# Redesigning a minibinder against cyanate hydratase

The target is cyanate hydratase from leotiomyceta.

Target sequence: MSLATLDATQHPNLPASAATLFKAKAHKKLSFEQIAQHIGRNEVATAALFYGQAKASPEDIQKLSELLNISPQVLEEQLSGFPDRGRSVEMPPKEPLIYRLYEIVQNYGYAYKAVLNEKFGDGIMSAISFSTKVEKETDADGNNWAVITLRGKW

Starting binder: SDDKEVVVFVFKDKDNNYTVIVITAKKDKDNPDKWDVKITIIMGRSKSGKLDWEFMGKLIKRLTQ

Here is the predicted structure of the unmutated complex.
């Protein structure tokens, strides 16, 4: 059972908090699932905090400080800024799993749009009410299926 | 019902990697001009090369509730 770690090629483009959080996560040998359960957020939202792609609340900081044994003052200082979501991702992505997600949009985005427009009219999914999660389902033959859910208002 | 719409797309590549995209929309009770939309992407490889429609049907039904 391997745990997600901070890739050395990502480190220079991420805030100092990413290094701090991932180091403590590796030391404590915690998965994102375990951290998410402790702080009361879903796994993807938790991982986004670690990559500097989401804003941490004061409650998030307190819970991460307690779980990871990091000074709350250190986390407050390192997490005080706003996320810079644009610097951390090159497009199109080179990482094979991330590229597969990009391919879905490339191959089917306009088909989605046409069907959504016919069913629901002109609009877009709200980024403000947006949420996402990842789950695993296993069928009777032992095949594992990734289930990625995106939710928002139209 | 008229207040709920479901659309399902199924795609397969030559290596038996399946992508099933399920779009569920429900009218927002508080704002009838708006929809609460959920897009679910189910991705995996079938060892047999065939999609188990009993499994997938049950999964889709649960996800669209």
């Amino acid at each position: 059972m391997s745990l997600a770690t901070l890739d050395a090629t990502q480190h220079p483009n991420l805030p100092a908090s990413a290094a701090t959080l991932f180091k403590a996560k590796a030391h404590k040998k915690l998965s994102f699932e375990q951290i998410a359960q402790h702080i009361g957020r879903n796994e993807v939202a938790t991982a986004a905090l670690f990559y500097g792609q989401a804003k941490a609340s004061p409650e998030d900081i307190q819970k991460l400080s307690e779980l990871l044994n990091i000074s709350p003052q250190v986390l407050e200082e390192q997490l005080s800024g706003f996320p810079d979501r644009g610097r951390s991702v090159e497009m199109p992505p080179k990482e094979p799993l991330i590229y597969r997600l990009y391919e879905i949009v490339q191959n089917y985005g306009y088909a989605y749009k046409a069907v959504l427009n016919e069913k629901f009219g002109d609009g877009i999914m709200s980024a403000i009410s947006f949420s996402t999660k990842v789950e695993k389902e296993t069928d009777a033959d032992g095949n594992n299926w990734a289930v990625i859910t995106l939710r928002g208002k139209w | 019902s008229d207040d709920k719409e479901v659309v399902v797309f199924v795609f397969k590549d030559k290596d038996n990697n399946y992508t099933v995209i399920v779009i569920t929309a429900k009218k927002d009770k508080d704002n009838p001009d708006k929809w609460d939309v959920k897009i679910t992407i189910i991705m995996g490889r079938s060892k047999s090369g065939k999609l188990d429609w009993e499994f997938m049907g049950k999964l889709i039904k649960r996800l669209t509730q």

Every structure here, and every effect of a sequence change on binding, is a computational prediction rather than a measurement.

## D36L, R45A and L51I

Combining D36L and R45A in the binder's third strand with L51I in a loop leaves computed binding essentially unchanged. L36 trades a salt bridge with target R151 for contact with target K153, while A45 and I51 reduce contact with target W145. Binder K47 gains a hydrogen bond to the target backbone at D141, so gains may offset losses. The starting design remains the incumbent, the best design so far.

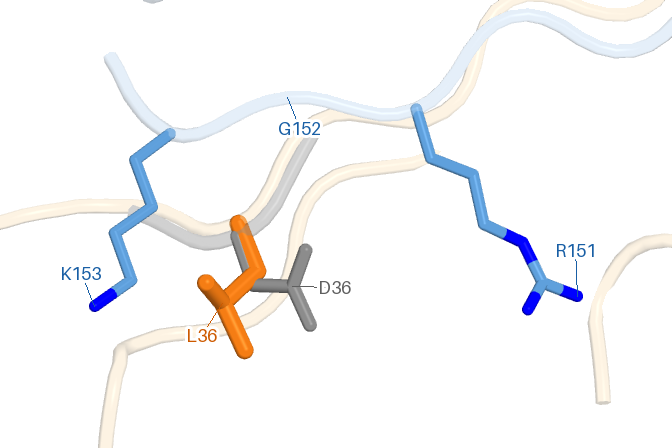
D36L beside target R151, G152 and K153, with the old side chain gray, the new one orange and target residues blue. In every panel, a dashed line is a polar contact in that particular model; a bond that most other predictions lack is treated as absent in the text.

## Y18L and T40W

A variant with Y18L in the second strand and T40W in the third ranks level with the incumbent and is set aside. Leucine preserves contact with target W145, suggesting that an aromatic ring is optional there. W40 adds packing and a hydrogen bond with target T149, without evident net benefit.

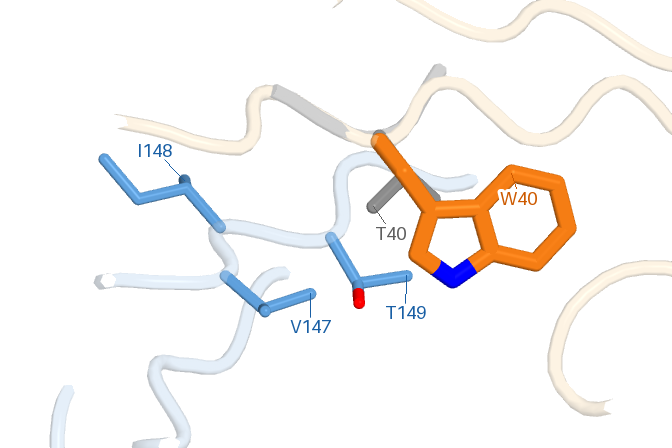
T40W with target V147, I148 and T149.

## R45K

On its own, R45K makes no appreciable difference to predicted binding and is dropped. Arginine only grazes target N143 and W145, and lysine keeps the positive charge while grazing N143, as might be expected of a peripheral position.

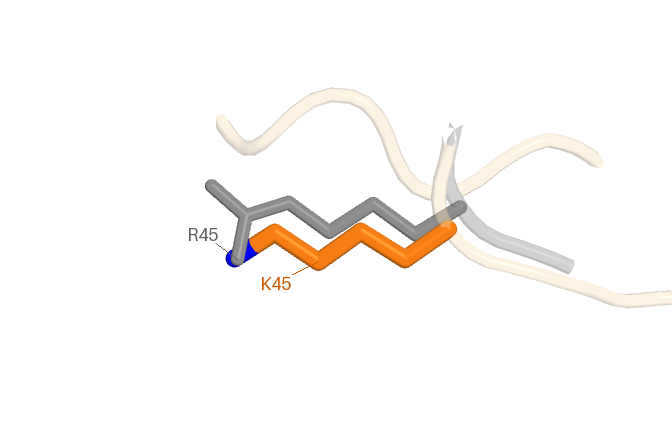
R45K, with no target residue near enough to draw.

## K38E

Computed binding holds steady when K38E reverses a charge in the third strand. Glutamate retains contact with target T149 and also reaches target R151. A negative charge should suit that arginine, but no salt bridge appears, and the incumbent keeps its lysine.

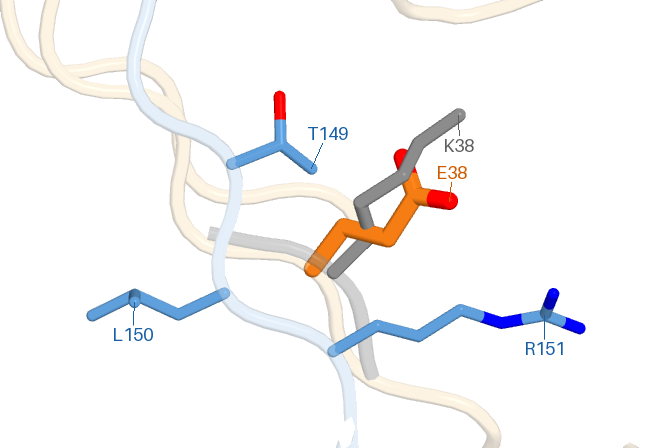
K38E alongside target T149, L150 and R151.

## F9N

In the first strand, F9N is predicted to improve binding. Phenylalanine rests against target V115, whereas the smaller, polar asparagine only brushes target Y112. The ring may have been an awkward fit, though the contacts alone do not explain the gain. This variant becomes the incumbent.

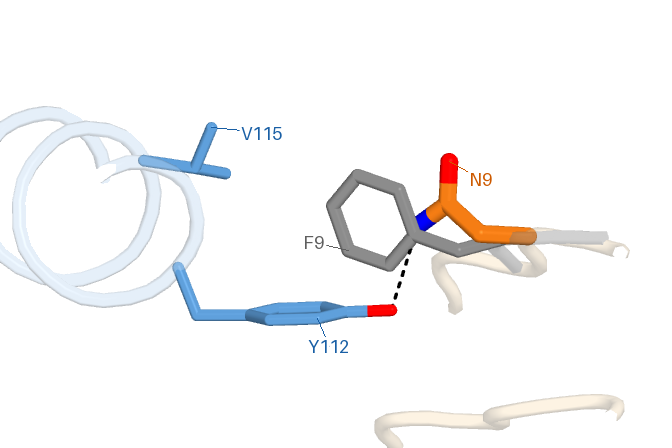
F9N near target Y112 and V115.

## D36E and G44M

Computed binding goes down with the third-strand replacements D36E and G44M, so neither is kept. E36 preserves the salt bridge to target R151, while M44 puts a side chain against target N143 and W145 where glycine had none. Binder Y18 loses contact with W145, and binder D52 approaches the like charges of target D139 and D141. The added bulk may be shifting this end of the interface.

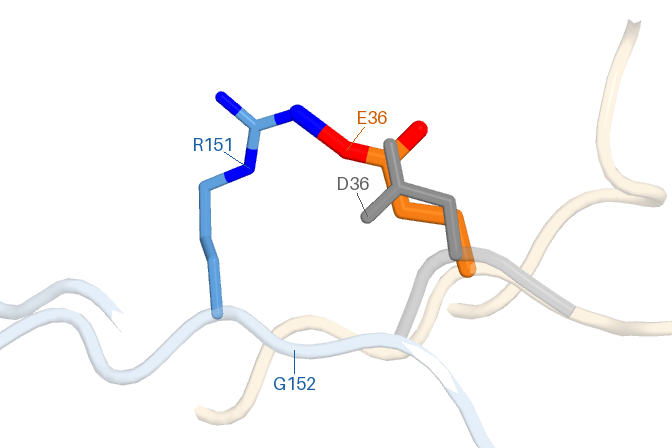
D36E with target R151 and G152.

## F11Y and I23K

Pairing F11Y in the first strand with I23K in the second gives a variant that ranks worse and is discarded. Tyrosine meets target Y108 just as phenylalanine does. K23 keeps isoleucine's contact with target Y112 but loses target L116, and a charge against this hydrophobic helix face is a plausible cost.

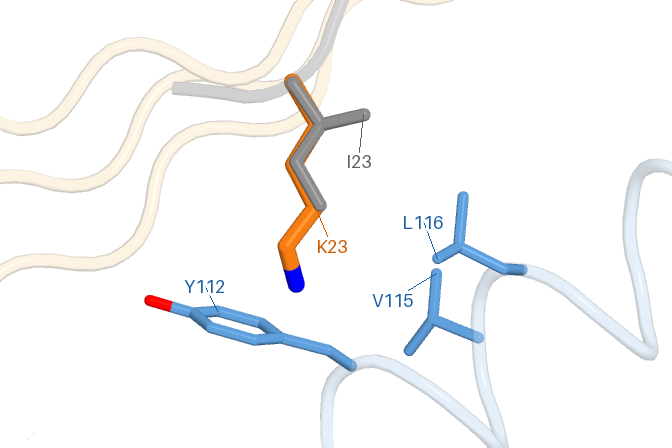
I23K facing target Y112, V115 and L116.

## N9Q and G44K

Together, N9Q and G44K are predicted to impair binding severely, and the incumbent stands. Q9 reaches target V115, as the original phenylalanine did, and K44 lies against target W145. Again binder Y18 loses W145 and binder D52 nears target D139. The repeated pattern suggests crowding at position 44, although Q9 may contribute.

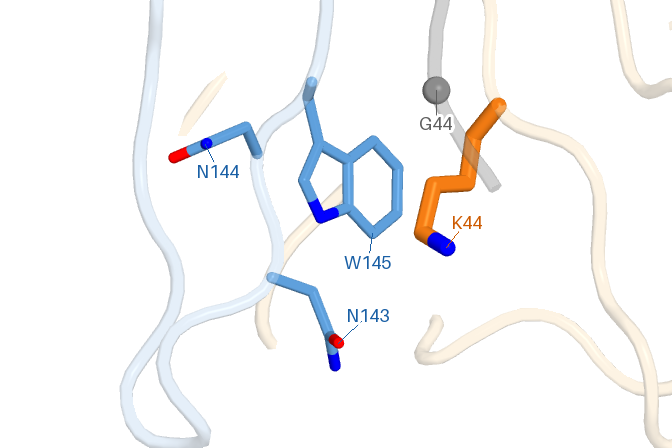
G44K beside target N143, N144 and W145.

## K38E, T40H and M43L

The third-strand trio K38E, T40H and M43L roughly ties with the incumbent and is not adopted. E38 now forms a salt bridge with target R151, and H40 adds packing to the hydrogen bond threonine made with target T149. L43 keeps its backbone bond to target A146 but loses methionine's contact with target L101, perhaps cancelling those gains.

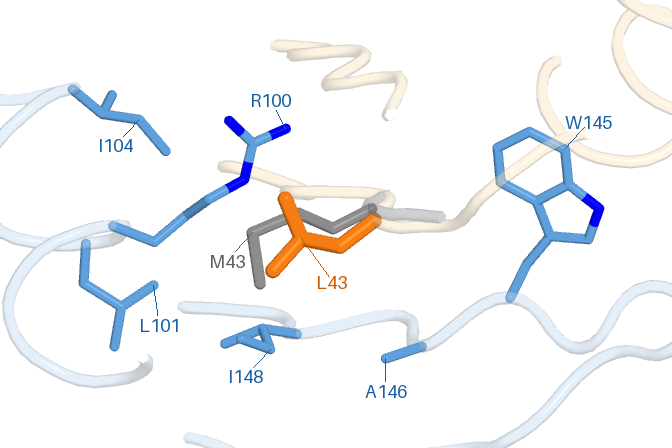
M43L among target R100, L101, I104 and A146.

## A25L, V37I and T40H

Computed binding goes up when A25L in the second strand joins V37I and T40H in the third. Alanine touches target F120, while leucine reaches both F120 and W154. I37 retains target M125 and W154 and adds packing along G152 and K153, and H40 again lies against target T149.

Fuller hydrophobic packing around W154 is a reasonable explanation, though no replacement is tested alone. All three enter the incumbent.

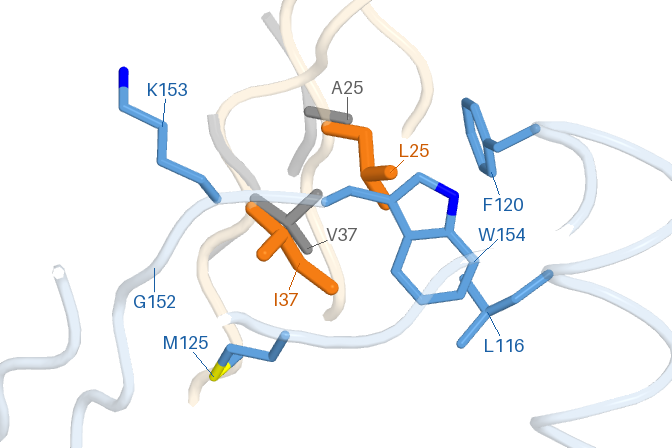
V37I and A25L with target F120, M125, G152, K153 and W154.

## N9I and L25Y

The variant carrying N9I and L25Y ranks worse, so the incumbent stays. By now binder N9 forms a hydrogen bond with target Y112, which isoleucine's side chain cannot make. Y25 gains a hydrogen bond to target K119 but gives up target W154. Either loss could account for the decline.

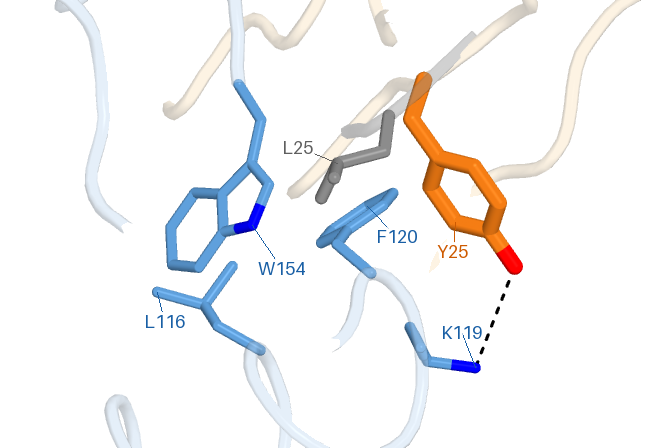
L25Y near target L116, K119, F120 and W154.

## F11D and K38S

Making F11D and K38S together is predicted to improve binding. Aspartate keeps the first strand's contact with target Y108 and adds a hydrogen bond. Serine hydrogen-bonds to target R151, where lysine had placed one positive charge beside another. Better polar pairing at either site may be responsible, and both replacements are carried forward.

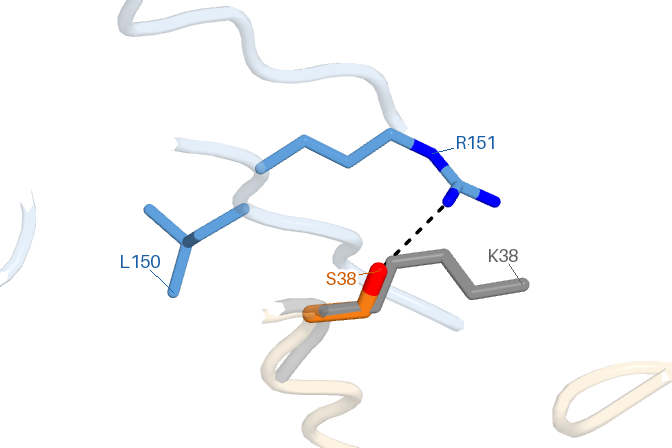
K38S with target L150 and R151.

## K34S

Predicted binding is little changed by K34S, in the loop before the third strand. Lysine has no consistent partner, and serine only skims target K153 and W154, so little seems to be at stake. The incumbent retains K34.

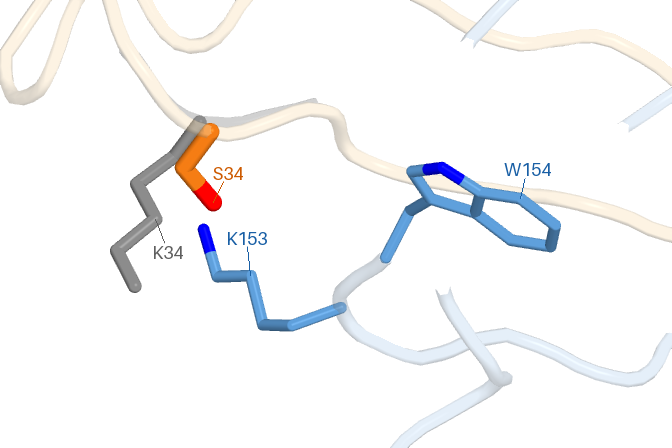
K34S beside target K153 and W154.

## S46N

In the loop after that strand, S46N ranks on a par with the incumbent and is left out. Serine lightly touches target N143. Asparagine extends toward target D139 and W145 too, but all these contacts remain faint.

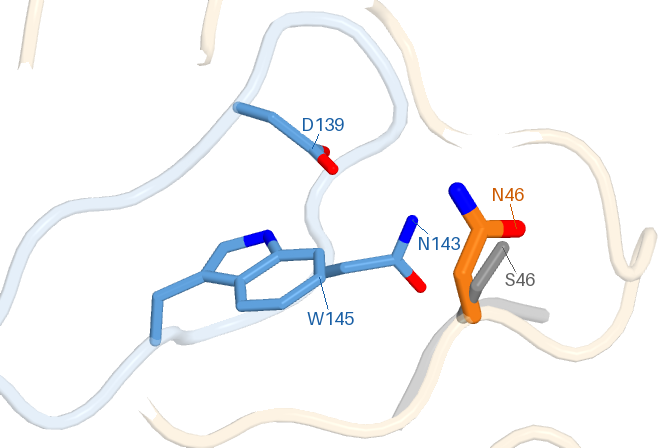
S46N near target D139, N143 and W145.

## N9H, Y18L and L25V

With N9H, Y18L and L25V across the first two strands, computed binding goes down. H9 gains a hydrogen bond to target Y108 but loses packing with Y112, while L18 still meets target W145. The shorter V25 holds target F120 without reaching W154. As with N9I and L25Y, reduced contact with Y112 or W154 may be the cost, and the variant is dropped.

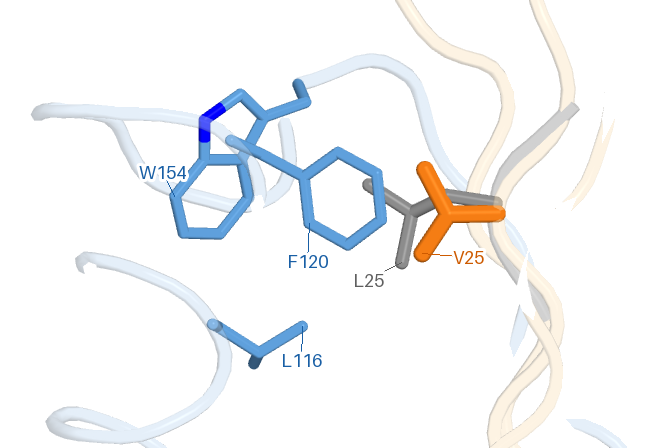
L25V with target L116, F120 and W154.

## W35L and G44L

Placing leucine near both ends of the third strand, through W35L and G44L, makes the variant rank far worse. L35 preserves tryptophan's contacts with target F120 and W154, including the backbone bond. L44 presses against target W145, which binder Y18 again loses, and binder D52 nears target D139. Position 44 is the likelier cause, though the smaller side chain at 35 could matter. Neither replacement is kept.

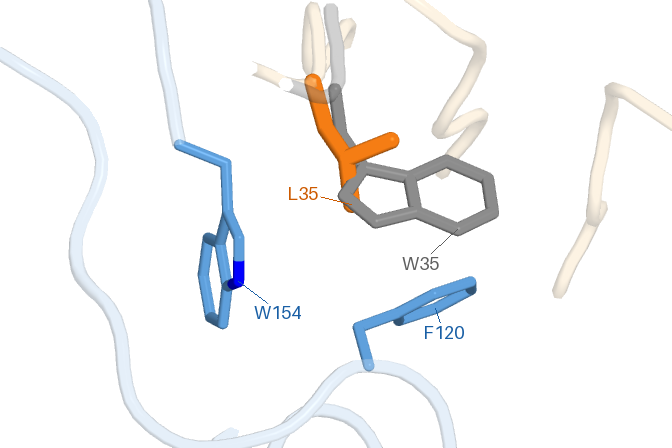
W35L beside target F120 and W154.

## The resulting design

The best design overall carries F9N, F11D, A25L, V37I, K38S and T40H. It ranks far better than the start, and its interface is predicted with confidence.

Final binder: SDDKEVVVNVDKDKDNNYTVIVITLKKDKDNPDKWDISIHIIMGRSKSGKLDWEFMGKLIKRLTQ

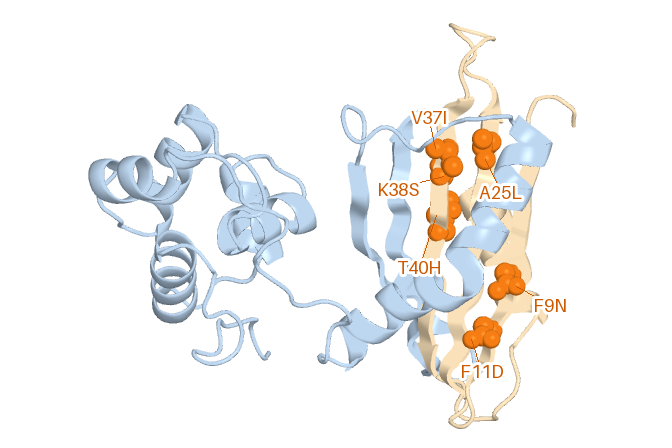
The whole final complex, with the target pale blue, the binder pale orange and side chains that differ from the start as orange spheres.

## What this target wants from a binder

The predictions favor a binder that extends the target's sheet. Binder residues 35, 37, 39, 41 and 43 make backbone hydrogen bonds with target W154, G152, L150, I148 and A146, respectively.

Hydrophobic side chains support that pairing. Binder L25, W35, I37 and I39 cover the target patch formed by F120, M125 and W154, while binder I21, I23 and I41 meet the target's helical surface at I104, Y112 and L116. Binder Y18, I42, L51, F55 and M56 surround target W145.

Elsewhere, the predictions favor compact polar residues: binder N9 and D11 by target Y108 and Y112, and binder S38 by target R151. Salt bridges join binder E5 to target K119, binder D28 and D36 to target K153, and binder R62 to target E137.

Glycine looks safest at binder position 44, since every variant with a larger residue there ranks worse, although each also carries another replacement. With the same caveat, the predictions argue against lysine at 23 and against side chains at 25 that lose touch with target W154.